# Antibody Fv designs against a Massilia PilZ domain-containing protein

Target, a PilZ domain-containing protein from Massilia (possibly a single domain of it): MTVEQRNSLRRVIKTKALLALDGRGTDSGRTTDVGMDGLGINFPDPVDAGRPGYVRFTVLMEGQPSVVTARVKTQYCIFSQGEFKVGLQFMDLDQSASVVISRYLR

Starting Fv, numbered sequentially along each chain: VH: EVQLQQSGAELVKPGASVKLSCKASGYTFNKGAFHWVKQRPGRGLEWIGRIWPEYDYAKYNEKFKSKATLTVDKPSSTAYMQLSSLTSEDSAVYYCARELTIGSHYLEYWGQGTTLTVSS VL: QAVVTQESALTTSPGETVTLTCRSSTGAVTESHYANWVQEKPDHLFTGLIGGTSNRLPGVPARFSGSLIGNKAALTITGAQTEDEAIYFCALGQGGRQVFGGGTKLTVL

The two are predicted to dock like this:
């Protein structure tokens, strides 16, 4: 057993996010956590799983905002306590987004 | 083909309750959402609320929170709206409308409407 | 509570382009409002036209299009036809709720 799962680390991030799923309108939500592999978001409404789209959210480090836009795919939508937690998988994280998220996770 | 068949016209007395139905066919009932809409002559449309059958969870227009209760019966593929403590202000045509894909927010298919008359 | 405002009436002619608008009292209309456009024809016949601001629903003629213009949602009919004479409602959503506008009566002469 020499290879570990990578990008499993998650850090809490609480910011506004915009999610635009292919074939749907744009919705706003609140992020919960981020890692190199994906993003958790709370929404007041459910979304279907397995749908591609993009997300835009802000990462705040040392008082400096960085906007991340990433291609995503919905992985799950879980109803709990009156809201929907949506898991997003990053599909193709570009270098600038990858650097921002990596620095935030340090 | 997606179809929404609503229950027949109702004539009820003030203070009573009524339960309106919307039977769905031609698709998977548990997906998407059912919306309910009120229409009075000259007053346009009022969105009452919606229910997601998969989650058995409803959201309401604040004006209707104490008036309407939305439910579903999955075995019969039927959505219901109960209206309580009826007054003449509740006399209207009530529609169900279908959001087929969860999260789309599309009001794509509409039922034929149910006329409710509240009269002494 | 938001108020959604539409033109009360518009008149056009066959073949002309007409644009109906939908404004929110709370500010600019955005993609997050999920603007819907619904057509009502005589005998309370309701048909969904546009959802999610610009997505044409199945079976809807290509002359109907949705967009955001000048902080409003807009329904554009390019090359209006006599059968397009109807009442058009917009609905704007936020936080899982929706609000209808008062409707626009479109006359095609």

All structures and binding outcomes here were computed, and none was checked by experiment.

Design 1. Once heavy Y55L and heavy Y106P were made, the binder was predicted to grip the target far more loosely than the baseline, the starting Fv. Y55, in CDR-H2, had rested against target P46, F79 and F84, while Y106, in CDR-H3, had no stable contact. The variant could not be placed reliably, and the pair alone did not show which mutation was responsible.

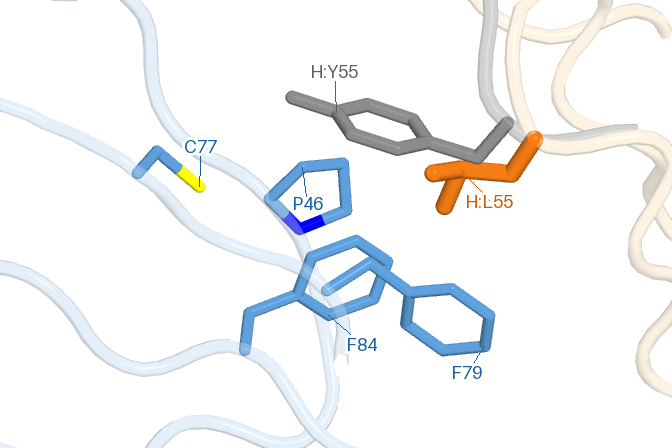
Heavy Y55L overlaid on the baseline pose near target P46, C77, F79 and F84, with the old side chain gray, the new one orange and target residues blue. Each close-up shows one of several predicted models, with close polar atoms joined by dashes; a bond that most other predictions lack is treated as absent in the text.

Design 2. For the heavy Y57P variant, predicted binding deteriorated sharply. Y57, also in CDR-H2, had lain against target F79 and F84, and no dependable pose emerged with proline. Proline removes the aromatic ring and constrains the backbone, so it may have distorted the loop as well.

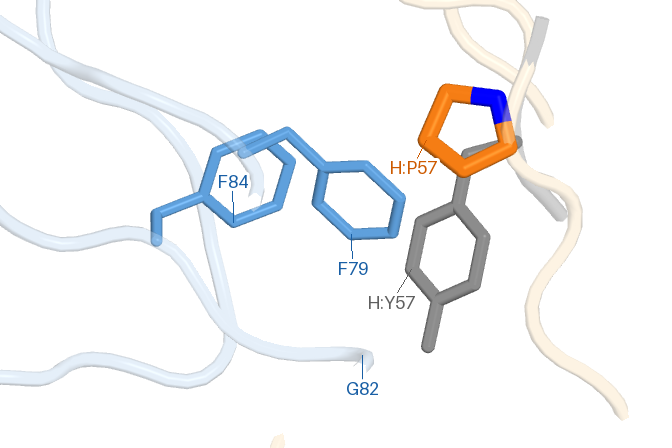
Heavy Y57P with target F79, G82 and F84.

Design 3. With the binder carrying heavy Y55L alone, its affinity was expected to fall steeply. The pose was again uncertain, so this mutation was enough to account for design 1. Leucine is hydrophobic, but probably could not replace a broad, flat ring against target P46, F79 and F84.

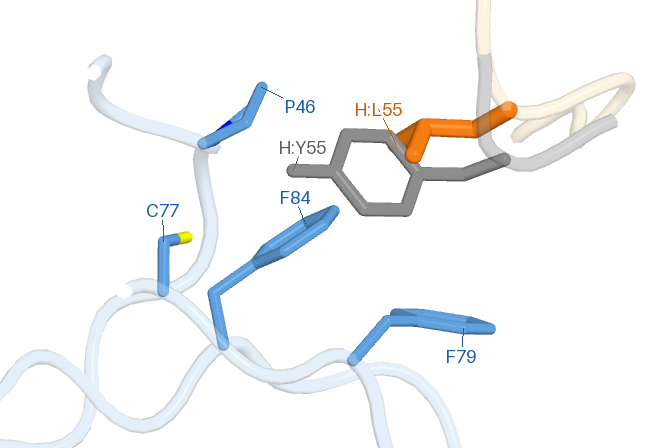
Heavy Y55L with target P46, C77, F79 and F84.

Design 4. Once heavy Y57L was made, the modelled grip was looser than the baseline's. Leucine still met target F79 and F84, but heavy I102 lost contact with target V47. The smaller side chain may have let the binder settle differently.

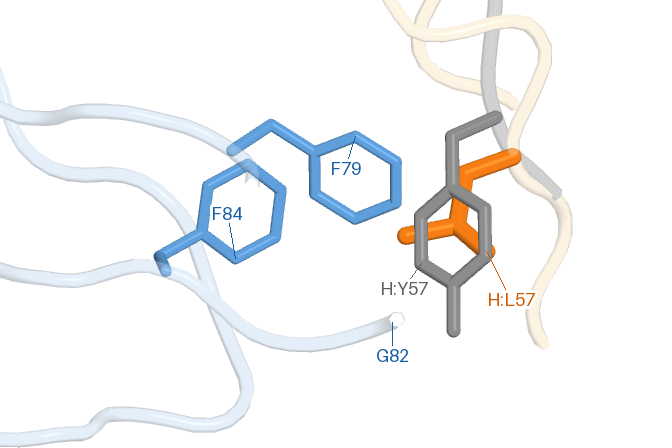
Heavy Y57L with target F79, G82 and F84.

Design 5. For the variant with heavy I102F and light E31S, predicted binding worsened. In CDR-H3, phenylalanine kept isoleucine's contacts with target P46 and V47 and also reached D48. In CDR-L1, serine grazed target T26, where glutamate had made no lasting contact. A nonpolar ring may have been a poor neighbor for an aspartate, but neither mutation was tested alone.

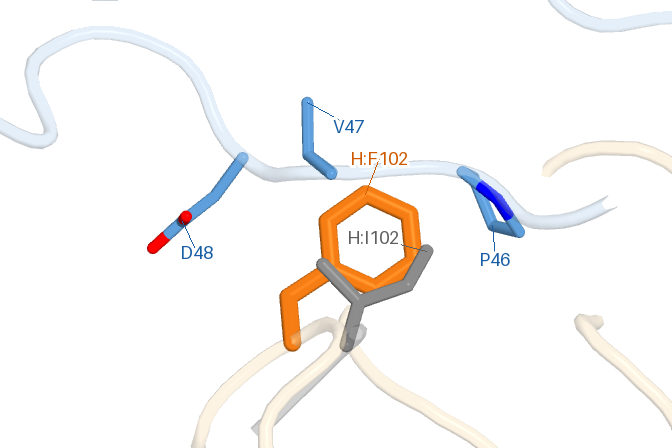
Heavy I102F with target P46, V47 and D48.

Design 6. With light Y34N, the binder's affinity was expected to rise. Like tyrosine, asparagine sat against target G25, but it added a hydrogen bond from CDR-L1 to the backbone of target T26. Heavy H105 gained a hydrogen bond to target D27, while heavy K59 lost its salt bridge to target D45. The short amide seemed well suited to the exposed backbone of this strand. This design became the baseline.

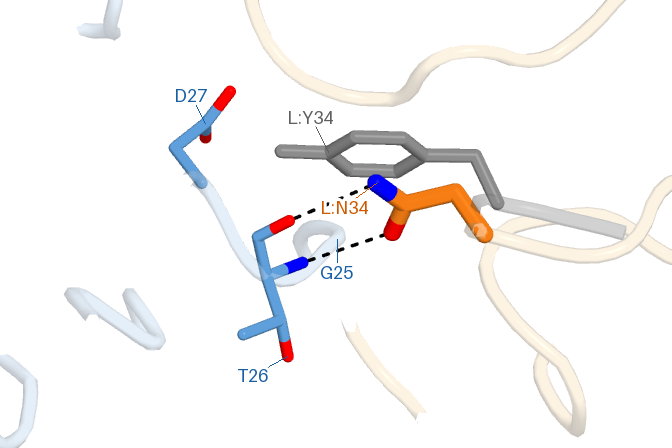
Light Y34N with target G25, T26 and D27.

Design 7. Once heavy H105R was made, the binder was predicted to hold about as tightly as the baseline. Histidine, in CDR-H3, had hydrogen-bonded to target D27 and leaned on D45, and arginine formed salt bridges with both. Heavy W52 lost contact with target D45 and picked up F84. The cost of desolvating the charges may have offset their attraction, and histidine was retained.

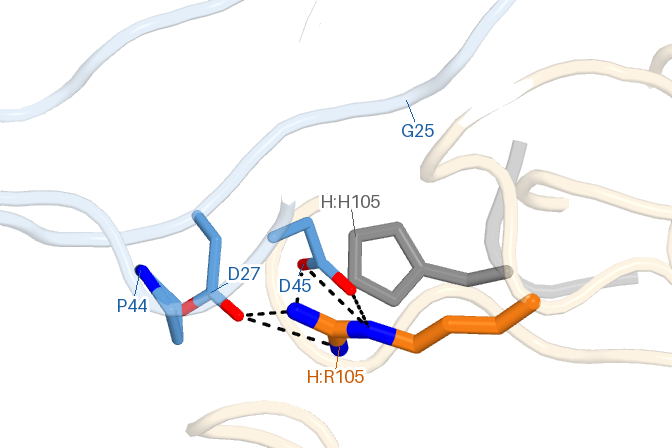
Heavy H105R with target G25, D27, P44 and D45.

Design 8. For the light G96D variant, predicted binding was essentially unchanged. Glycine, in CDR-L3, had only brushed target P44 and D45, and aspartate made no consistent contact. The salt bridge from heavy K59 to target D45 returned without evident benefit. The baseline stood.

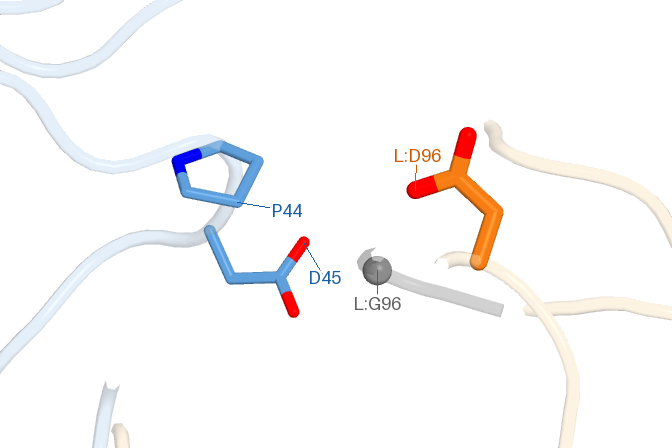
Light G96D with target P44 and D45.

Design 9. With the binder carrying light N55Q, its expected affinity dropped sharply. Asparagine, in CDR-L2, had lightly touched target R24, and the longer glutamine lost that contact. Heavy G103 and Y106 now engaged target R24, and heavy H105 switched its hydrogen bond from target D27 to D45. This suggested an unfavorable rearrangement, though the contacts did not explain so large a loss.

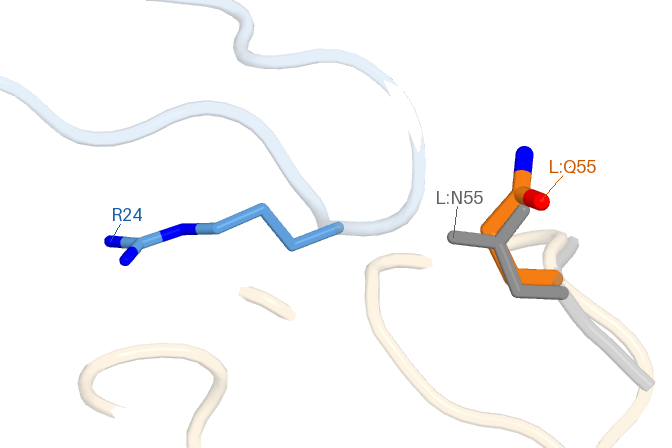
Light N55Q with target R24.

Design 10. Once light N34H was made, the predicted grip loosened. Histidine stayed against target G25 but hydrogen-bonded to D27 instead of the T26 backbone. Heavy H105 lost its own bond to D27, and heavy W52 and Y57 lost contact with target D45 and G82, respectively. Both histidine and tyrosine lacked the backbone bond and trailed asparagine, which suggested that it mattered.

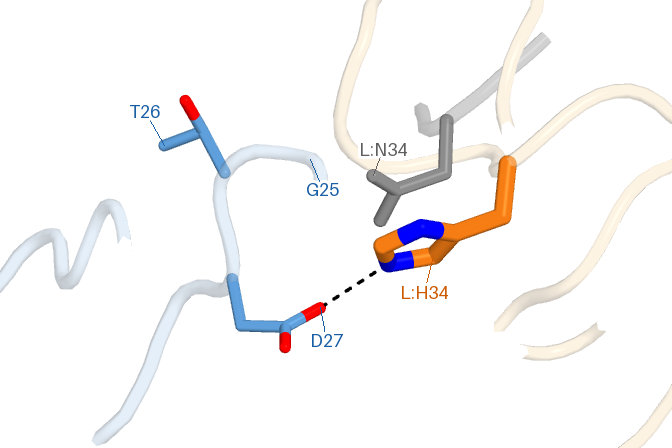
Light N34H with target G25, T26 and D27.

Design 11. For heavy Y57L, now on the light Y34N background, modelled binding stayed about level. Tyrosine had been touching target F79 and G82, whereas leucine met F79 and F84. Heavy K59 regained target D45, and heavy H105 reached target G25. Set against design 4, the cost of leucine appeared to depend on the rest of the interface. Tyrosine was kept.

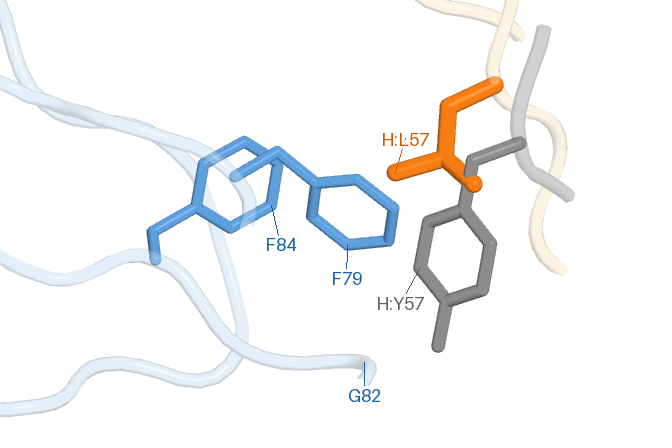
Heavy Y57L with target F79, G82 and F84.

Design 12. With light E31T, the binder's affinity was expected to hold steady. Glutamate had come to rest on target T26, which the shorter threonine only skimmed, and heavy K59 again paired with target D45. Position 31 seemed to contribute little, and the mutation was not kept.

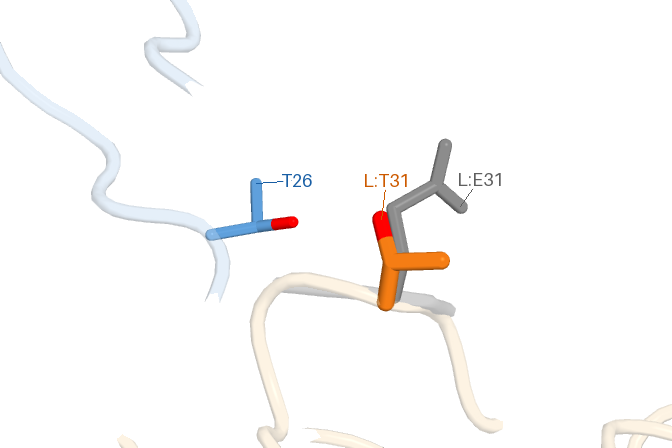
Light E31T with target T26.

Design 13. Once light G96Q was made, the computed grip roughly matched the baseline's. Glutamine kept glycine's faint contact with target P44, but not with D45. Heavy K59 and H105 picked up target D45 and G25, respectively, while heavy Y57 left target G82. As with aspartate, the added side chain apparently found little to bind, and glycine stayed.

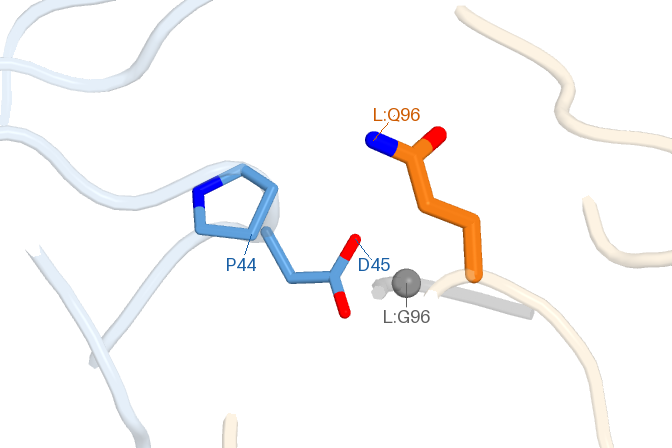
Light G96Q with target P44 and D45.

Design 14. For the heavy T101N variant, predicted binding improved. Both threonine and asparagine lay against target R24 from CDR-H3. Heavy K59 recovered its salt bridge to target D45 and heavy Y57 left target G82, but both shifts had also occurred in neutral designs, so the contacts did not explain the gain. This design became the baseline.

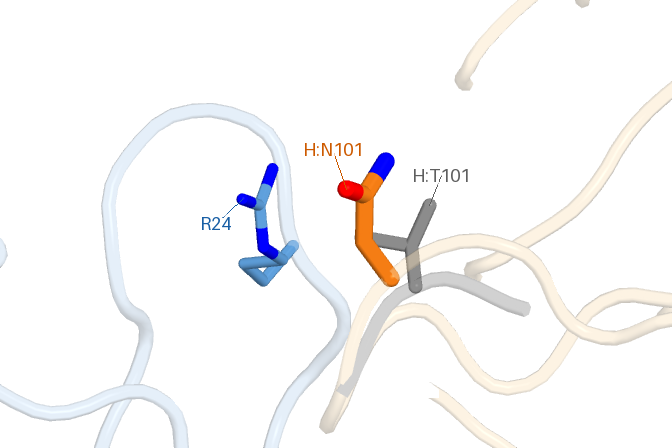
Heavy T101N with target R24.

Design 15. With the binder carrying light G52S, its expected affinity stayed much the same. Glycine, in CDR-L2, had grazed target G25, and serine grazed R24 as well. There seemed to be room for the hydroxyl but no useful partner, and it was not carried forward.

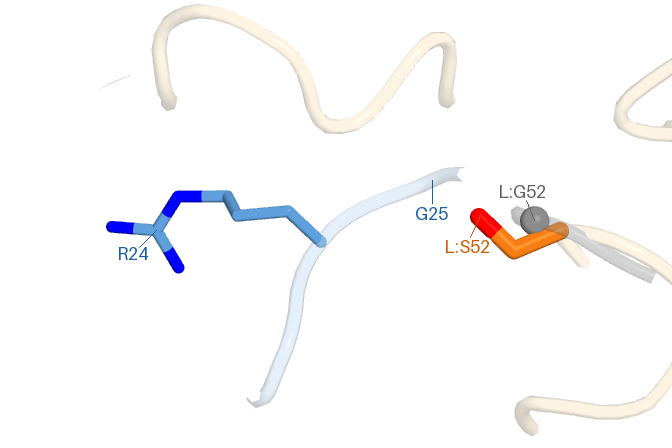
Light G52S with target R24 and G25.

Design 16. Once heavy R50K and heavy I102N were made, the binder was predicted to grip more tightly than the baseline. Lysine preserved arginine's salt bridge from CDR-H2 to target D45. Asparagine kept isoleucine's contacts with target P46 and V47 and its backbone hydrogen bond to R24, and added side-chain and backbone bonds to D48. Heavy G103 gained a backbone-to-backbone bond with target P46, and heavy H105 settled against target D45. A polar side chain plausibly suited this acidic loop, although neither mutation was isolated. Both entered the baseline.

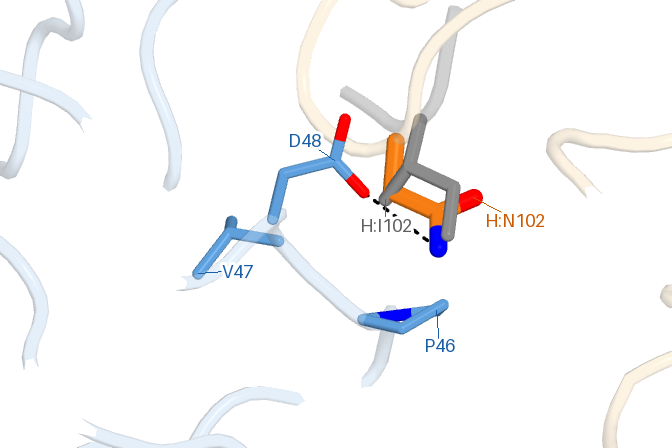
Heavy I102N with target P46, V47 and D48.

Design 17. For the variant with light E31R and light S32K, predicted binding remained about the same. Arginine skimmed target T26 as glutamate had. Lysine rested on target L18, where serine had brushed L18, T26 and S28. Heavy S104 reached target R24, and heavy Y106 bonded to the backbone of target G23. Neither new charge found an acidic partner, which may explain the indifference. The pair was not kept.

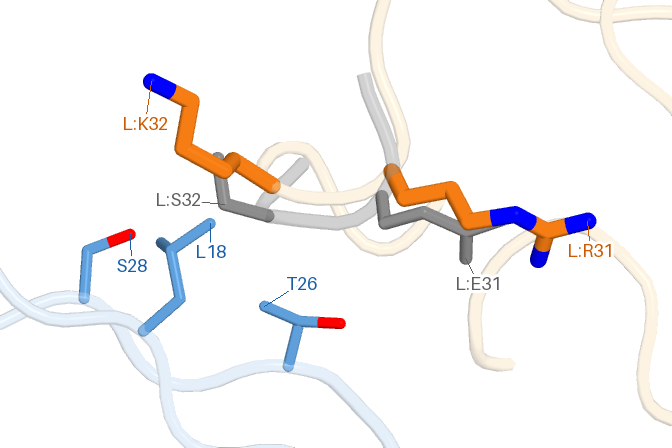
Light S32K and light E31R with target L18, T26 and S28.

Design 16 was the best overall, carrying light Y34N and heavy R50K, T101N and I102N. It was predicted to bind far better than the starting Fv, with a confidently modelled interface.

Final sequence: VH: EVQLQQSGAELVKPGASVKLSCKASGYTFNKGAFHWVKQRPGRGLEWIGKIWPEYDYAKYNEKFKSKATLTVDKPSSTAYMQLSSLTSEDSAVYYCARELNNGSHYLEYWGQGTTLTVSS VL: QAVVTQESALTTSPGETVTLTCRSSTGAVTESHNANWVQEKPDHLFTGLIGGTSNRLPGVPARFSGSLIGNKAALTITGAQTEDEAIYFCALGQGGRQVFGGGTKLTVL

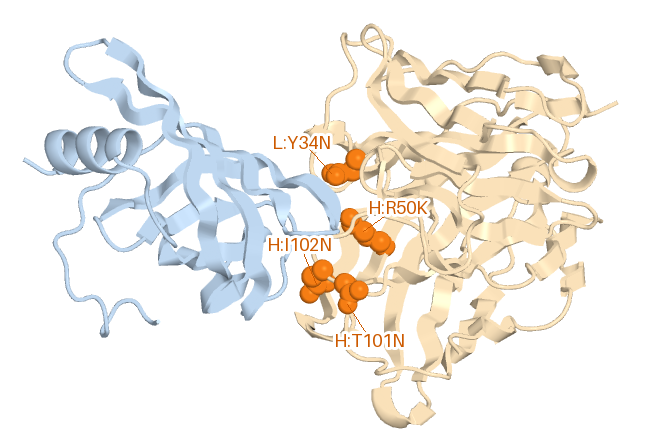
The final complex, with the target pale blue, the binder pale orange and side chains differing from the start as orange spheres.

The predictions favored aromatic side chains against the target's hydrophobic patch of P46, F79 and F84, supplied by heavy W52, Y55 and Y57. Y55 appeared especially important, while position 57 tolerated leucine in only one background. Beside this patch, target D45 paired with positive side chains at heavy 50 and 59, though the latter bridge came and went with little predicted effect.

Along target G23 to D27 and around D48, the predictions favored compact polar residues. Light N34 and N55 bonded to the backbones of target T26 and R24, respectively. Heavy N101 lay against R24, heavy N102 bonded to R24 and D48, and the heavy G103 backbone paired with target G25 and P46. Heavy H105 engaged target D27, and arginine there did no better.

The substitutions to avoid, by these predictions, were leucine at heavy 55, proline at heavy 57, rings at light 34, glutamine at light 55 and possibly phenylalanine at heavy 102. The mutations tried at light 31, 32, 52 and 96 offered no predicted gain.